Q: A lysine stands out beside the leucines and phenylalanines of this site on a bacterial cytidine deaminase. How does the starting nanobody meet it?

Target: MGSIYLSWDEYFMGIALFTSLRSKDPSSKVGAVIVNHKNRIVGTGYNGFIAGVDESAFNWEREGDWLNTKYPYVVHAEANAVLNSTTINMENCRIYSTLFPCNECAKKIAQKEIKEIIYLSEKHRQQDFHQAAVKIFEVSGIKIRKLVMPPLSEIIKKFSDFLAV

Starting nanobody: QVQLVESGGGLVQAGGSLRLSCAASGSTDSTFFTGWYRQAPGKERELVAAIVHLLGTYYADSVKGRFTISRDNAKNTVYLQMNSLKPEDTAVYYCNFLIVRGSPFSGVLEPYWGKGTPVTVSS

A model of the two together, with the target as the first chain:
């Protein structure tokens, strides 16, 4: 977009990108933002270990015995966005995620009656959990939309005056 | 707190190559943006190349195809490989990191700049 301000999609996906930078995962930083129909943020989340514990009890390893990896212990960004929300009712909300949701997160999104998923990228298109997520969204009537960001030159131009301060 | 030190500049003949390095002292884990700017005398500072978190790399049209930005997270260093240099590339080159602090919605983008490394391309 060539306007002098961010579109709502650019704005909320930008917030999801910043949210992902809170993640301590050295290999995969994911962020998610839930927005209501009045364009108000109702929840944010990033992937991380459970809150309120000594995180040194867990590690970020991806390989080896499953119990010694991150996978059984990490909470996904989308799940955290739902869980961290201050509202019970998410009907007609939409969710922006930097990575296409897995099937477990798709179940939560559908159960909260979120009506649209907007995602930036996908890594696992051929995997069963990705196919399951797509099926969950489709049978639930949830709109799936890949956000095509404007060229980086346009994005950087909008930030250049901010960086000069 | 992050300090940036550029190196690798100097005098080179047109058509030659240089590799600039920007070593960071301190954590750059939450970097939204890192890149190289240049400023020739009497001209405005211009973004040359950048790596943007989850969005990819950017190159100014004037350097596309000739310059390559890369990052080595283990060495906490950003590189600019400059090939097929032209006299127009003569400038002081600055590296920059924009690091996110605070919450995602009310966070602060903290810019960090190197002191610059001069590059002169003779014809």
């Amino acid at each position: 977009m060539g306007s002098i301000y961010l579109s709502w999609d650019e704005y909320f996906m930008g917030i999801a990108l910043f949210t992902s930078l809170r993640s301590k995962d050295p290999s995969s930083k994911v962020g998610a933002v839930i927005v209501n129909h009045k364009n108000r943020i109702v929840g944010t989340g990033y992937n991380g270990f459970i809150a309120g514990v000594d995180e040194s009890a867990f590690n970020w390893e991806r390989e080896g015995d499953w119990l010694n990896t991150k996978y059984p212990y990490v909470v996904h960004a989308e799940a955290n966005a739902v869980l961290n929300s201050t509202t019970i009712n998410m009907e007609n909300c939409r969710i922006y995620s930097t990575l296409f949701p897995c099937n477990e997160c798709a179940k939560k999104i559908a159960q909260k009656e979120i009506k649209e998923i907007i995602y930036l990228s996908e890594k696992h298109r051929q995997q069963d959990f990705h196919q399951a997520a797509v099926k969950i969204f489709e049978v639930s009537g949830i709109k799936i939309r890949k956000l095509v960001m404007p060229p980086l030159s346009e994005i950087i131009k909008k930030f250049s005056d901010f960086l000069a301060v | 707190q992050v300090q940036l030190v550029e190196s690798g500049g100097g005098l080179v003949q047109a058509g030659g190559s240089l590799r600039l390095s920007c070593a960071a002292s301190g954590s750059t884990d939450s970097t939204f943006f890192t890149g190289w700017y240049r400023q020739a005398p009497g001209k405005e500072r211009e973004l040359v190349a950048a790596i943007v978190h989850l969005l990819g790399t950017y190159y100014a049209d004037s350097v596309k195809g000739r310059f390559t930005i890369s990052r080595d997270n283990a060495k906490n260093t950003v590189y600019l490989q400059m090939n097929s240099l032209k006299p127009e590339d003569t400038a002081v080159y600055y590296c920059n990191f924009l690091i996110v602090r605070g919450s995602p919605f009310s966070g602060v983008l903290e810019p960090y700049w190197g002191k610059g490394t001069p590059v002169t391309v003779s014809s």

A: Through a salt bridge from binder D29 to that lysine, target K29, with each chain numbered sequentially rather than by an antibody scheme. Most other contacts are hydrophobic, between the three CDR loops and the target's helical stretches around F18 and I156. Nothing here is measured: structures and outcomes alike come from a prediction model. Each mutant is compared with the best design so far, called the reference.

Q: Binder V100, in CDR3, rests against target F18 and L21. What does V100→E do?

A: The swap is predicted to be harmful. The mutant has no reliable placement on the target, so its contacts cannot be read. A charged carboxylate is probably costly to bury against those nonpolar side chains.

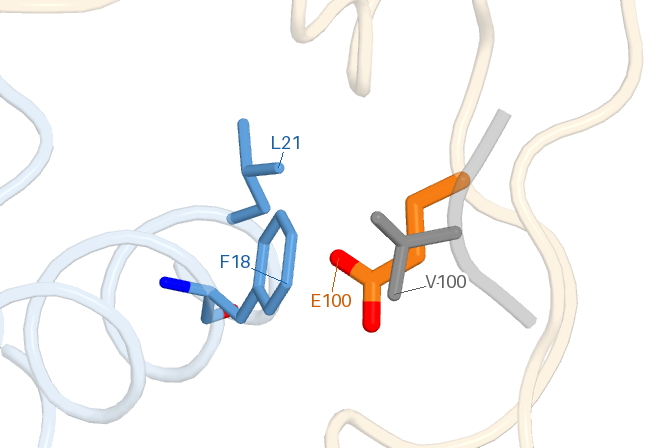
V100→E beside target F18 and L21, with the old side chain gray, the new one orange and target residues blue. Only one of the repeated predictions is pictured each time, with dashes for its possible hydrogen bonds; a bond that most other predictions lack is treated as absent in the text.

Q: Also in CDR3, P104 lies against target T19 and R22. What about P104→A?

A: That one is predicted to be harmless. Alanine only grazes R22, and binder H53 and L109 lose their contacts with target L17 and F18, respectively. The proline ring seems dispensable here, but with no gain the reference stays.

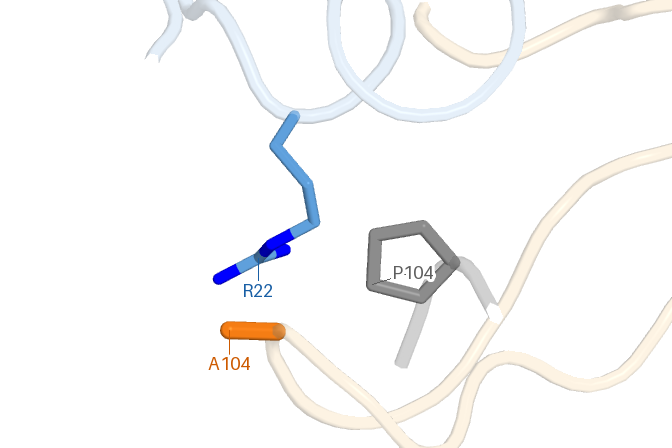
P104→A near target R22, with the old binder overlaid on the new pose.

Q: In CDR2, L54 contacts target L17 and T98. How does L54→R fare?

A: The prediction is that it is harmful, and the complex has no dependable pose. A long, charged side chain probably fits poorly where leucine supplied compact nonpolar packing.

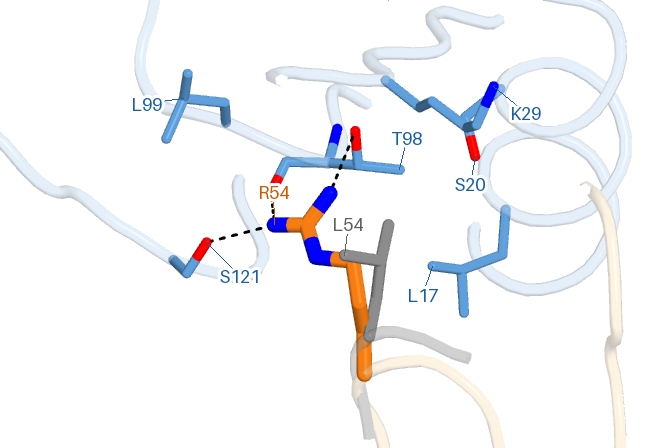
L54→R among target L17, S20, K29, T98, L99 and S121.

Q: F33, in CDR1, leans on target I156. What happens with F33→M?

A: It is predicted to be helpful, and this mutant becomes the reference. Methionine still meets I156. Elsewhere, binder L109 gains target F159 and framework W113 gains target V165, while binder H53 loses target L17. A flexible chain may let the surfaces settle together better than a rigid ring does.

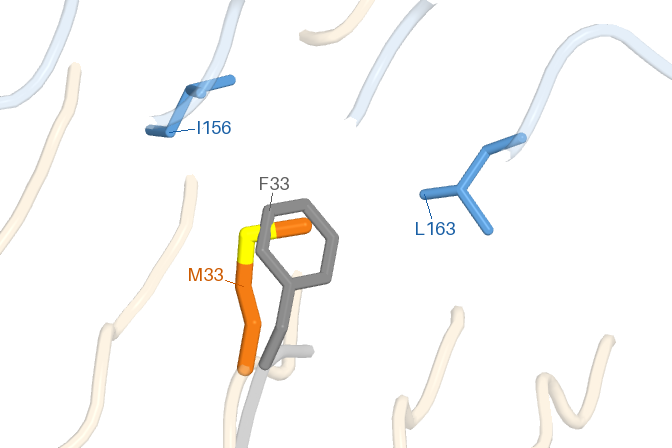
F33→M with target I156 and L163.

Q: G107, in CDR3, has no lasting contact with the target. And G107→F?

A: This swap is predicted to be very helpful, so the reference now carries F33→M/G107→F. The new ring lies against target I15 and F18. Binder P104 also picks up target T44, though W113 lets go of V165. The likely gain is that phenylalanine covers hydrophobic helix surface that glycine cannot reach.

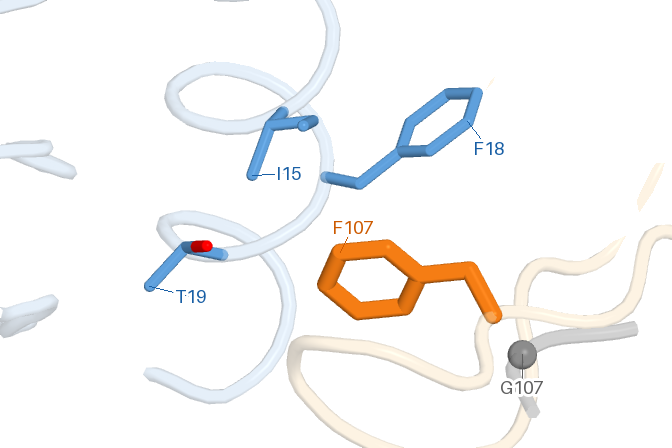
G107→F with target I15, F18 and T19.

Q: Binder D29, in CDR1, makes the salt bridge to target K29. What comes of D29→F?

A: A harmful effect is predicted. The bridge goes and the ring finds no stable partner. Binder S30 gains packing against target L21, while framework Y37 loses target L163. The cause could be the missing charge or a bulky hydrophobe with nothing to cover, and this mutant alone cannot separate them.

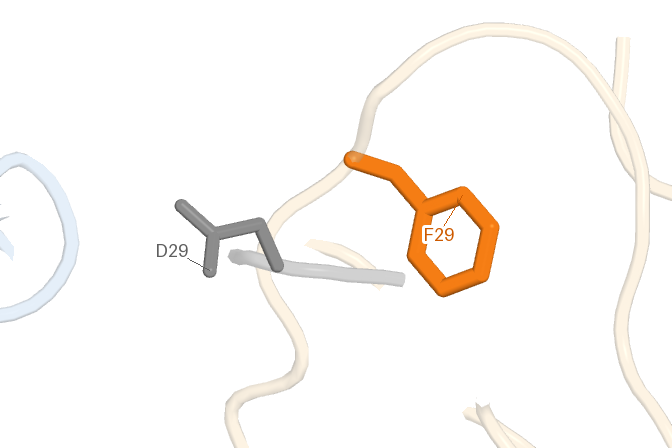
D29→F with the old binder overlaid on the new pose and no target residue near enough to draw.

Q: Binder M33 sits against target I156. What does M33→I change?

A: The swap is predicted to be helpful and is carried forward alongside F107. Isoleucine reaches both I156 and target F159, and neighboring binder F32 gains target L17. Binder S30 loses its hydrogen bond to the target L21 backbone, and Y37 loses L163. Taking phenylalanine, methionine and isoleucine together, a compact branched chain seems to suit this helix face best.

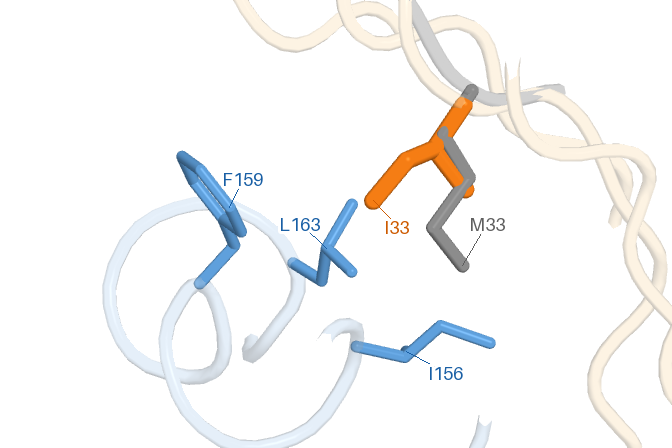
M33→I with target I156, F159 and L163.

Q: In this reference, binder F107 lies on target F18. How does F107→R turn out?

A: It is predicted to be very harmful. Arginine holds no consistent contact, and the losses spread: the D29 salt bridge goes, as do binder F32's contact with target L17 and binder P104's with target T44. The nonpolar patch presumably offers nothing to offset burying a charge.

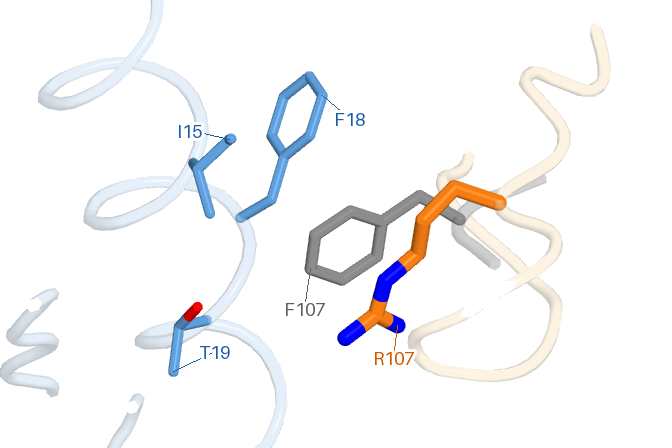
F107→R with target I15, F18 and T19.

Q: F32, in CDR1, touches target L17, F18 and F159. What about F32→I?

A: Harmful, according to the prediction. Isoleucine keeps F18 and picks up target L21, but gives up L17 and F159. The larger ring probably matters because it spans both helical stretches, which the shorter side chain does not.

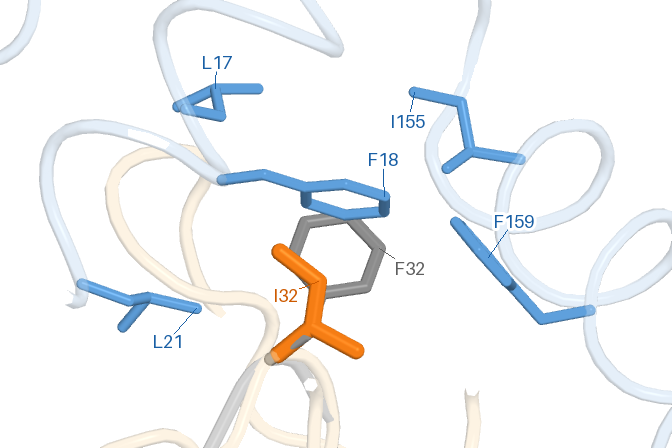
F32→I among target L17, F18, L21, I155 and F159.

Q: F105, in CDR3, has no persistent target contact in the current reference. What does F105→L do?

A: The change is predicted to be harmless, and the reference keeps F105. Leucine does meet target I41, but that contact is probably too peripheral to matter.

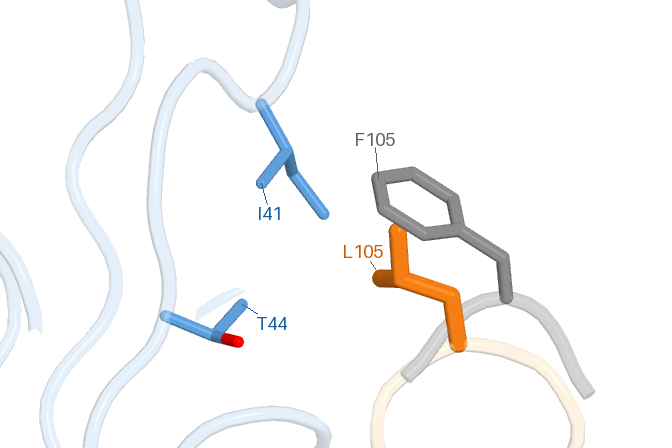
F105→L near target I41 and T44.

Q: Y58, in CDR2, covers target L152, S153 and I156. How does Y58→L compare?

A: This is predicted to be harmless, and it is not adopted. Leucine covers the same residues, although binder F32 loses target L17. The position appears to need nonpolar bulk more than tyrosine's ring or hydroxyl.

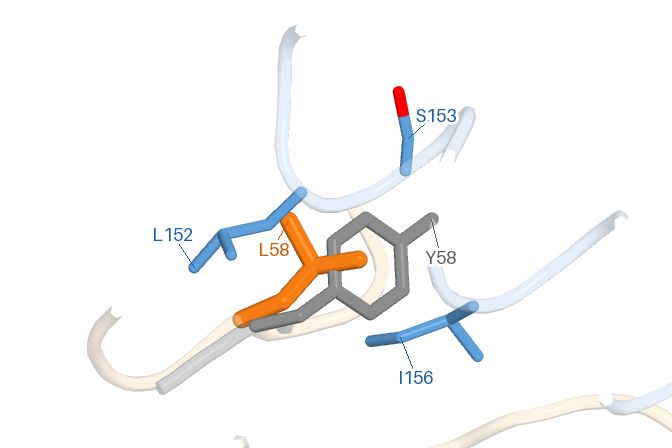
Y58→L with target L152, S153 and I156.

Q: L109, in CDR3, nestles against target F18, F159 and F162. What follows from L109→G?

A: The prediction calls it harmless, which leaves the reference unchanged. Glycine gives up that packing but forms a backbone-to-backbone hydrogen bond with target L163. The D29 salt bridge disappears, and binder I33 and L98 both lose target F159. The new bond may compensate in part, but the contacts do not really explain why so much loss is tolerated.

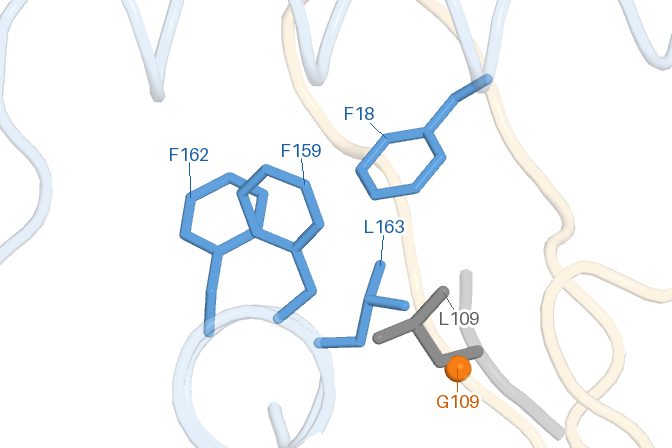
L109→G with target F18, F159, F162 and L163.

Q: Binder V100 still rests on target F18 and L21. What about V100→D?

A: That swap is predicted to be very harmful. The binder shifts on the target, and aspartate only brushes L21. Binder F32, I33 and P104 lose target L17, F159 and T44, respectively. Together with the glutamate mutant, this suggests that the patch rejects a negative charge at either length.

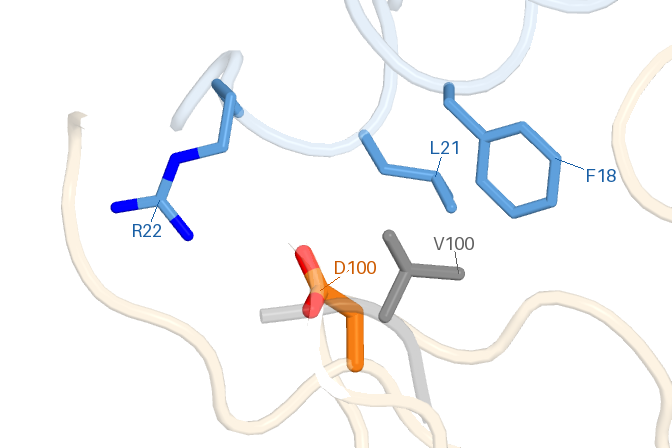
V100→D with target F18, L21 and R22.

Q: Binder D29 is paired with target K29 in the reference. What does D29→S do?

A: It is predicted to be harmless, and D29 stays. Serine makes only glancing contact with target L21 and K29, so the salt bridge seems to contribute little. The earlier trouble with phenylalanine therefore more likely came from its bulk or hydrophobicity than from the lost charge.

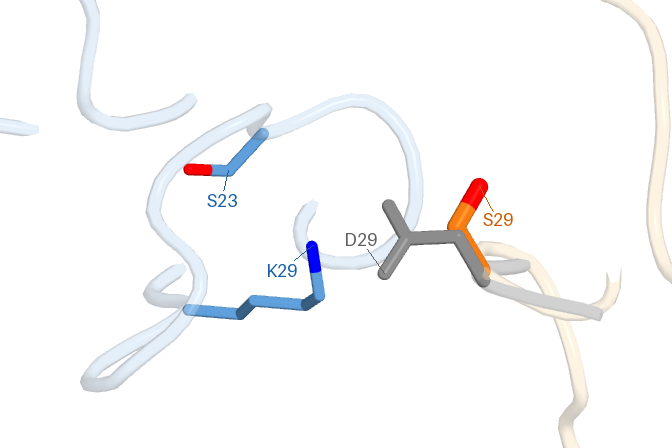
D29→S near target S23 and K29.

Q: Binder F107 has target F18 as its partner. How does F107→L fare?

A: The predicted effect is harmful. Leucine still meets F18, but binder F32 loses target L17, P104 loses T44, and L109 loses F18. Since glycine and arginine also trail phenylalanine here, a broad aromatic face probably both covers the patch and steadies the surrounding loop.

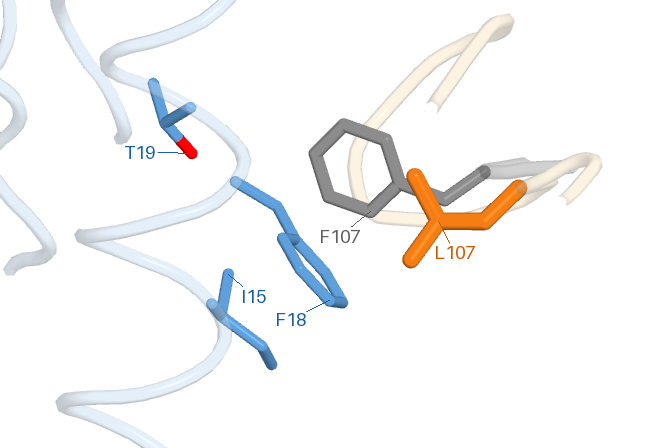
F107→L with target I15, F18 and T19.

Q: Binder L54 lies between target L17 and T98. What happens with L54→T?

A: This swap is predicted to be harmful. Threonine keeps L17 but no longer reaches T98. With arginine also disfavored, the spot seems to prefer a nonpolar side chain of about leucine's size.

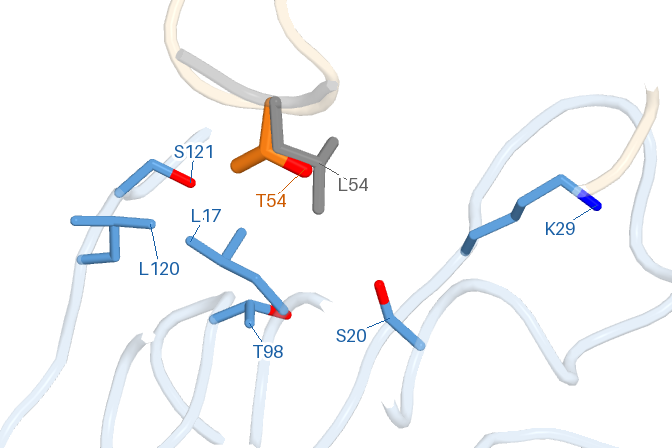
L54→T among target L17, S20, K29, T98, L120 and S121.

Q: Which design comes out best overall?

A: The one carrying F33→I/G107→F. It is predicted to be far better than the start, and its interface is modelled with confidence.

Best design: QVQLVESGGGLVQAGGSLRLSCAASGSTDSTFITGWYRQAPGKERELVAAIVHLLGTYYADSVKGRFTISRDNAKNTVYLQMNSLKPEDTAVYYCNFLIVRGSPFSFVLEPYWGKGTPVTVSS

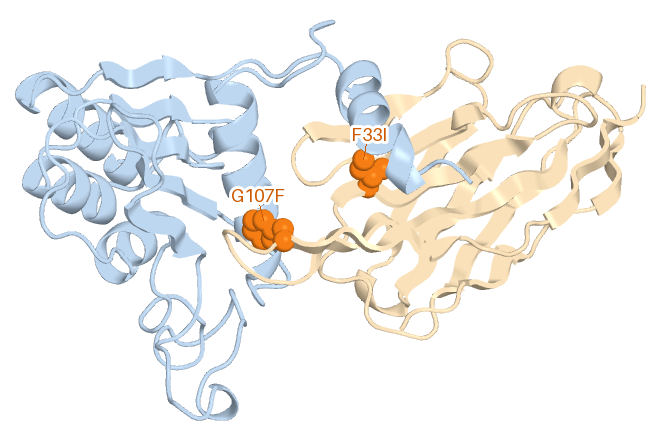
The whole final complex, with the target pale blue, the binder pale orange and the side chains that differ from the start as orange spheres.

Q: What does this target want from a binder?

A: The predictions favor close hydrophobic coverage of its helices. Around target F18, they favor phenylalanine at binder 107, valine over an acid at 100, and phenylalanine at 32 to link L17 and F18 with F159. Against target I156 and F159, isoleucine at binder 33 does best, ahead of methionine and then phenylalanine. Between target L17 and T98, leucine is the preferred choice at binder 54. Binder V52, H53, L55 and L98 also line the interface, but no swap tests their importance.

There is more freedom elsewhere, at least for single swaps: serine at binder 29, leucine at 58 or 105, alanine at 104 and glycine at 109 are each predicted to be harmless. The predictions argue against acids at 100, arginine at 54 or 107, smaller side chains at 32, 54 or 107, and a bulky aromatic at 29. They put more weight on well-fitted nonpolar packing than on the salt bridge to target K29.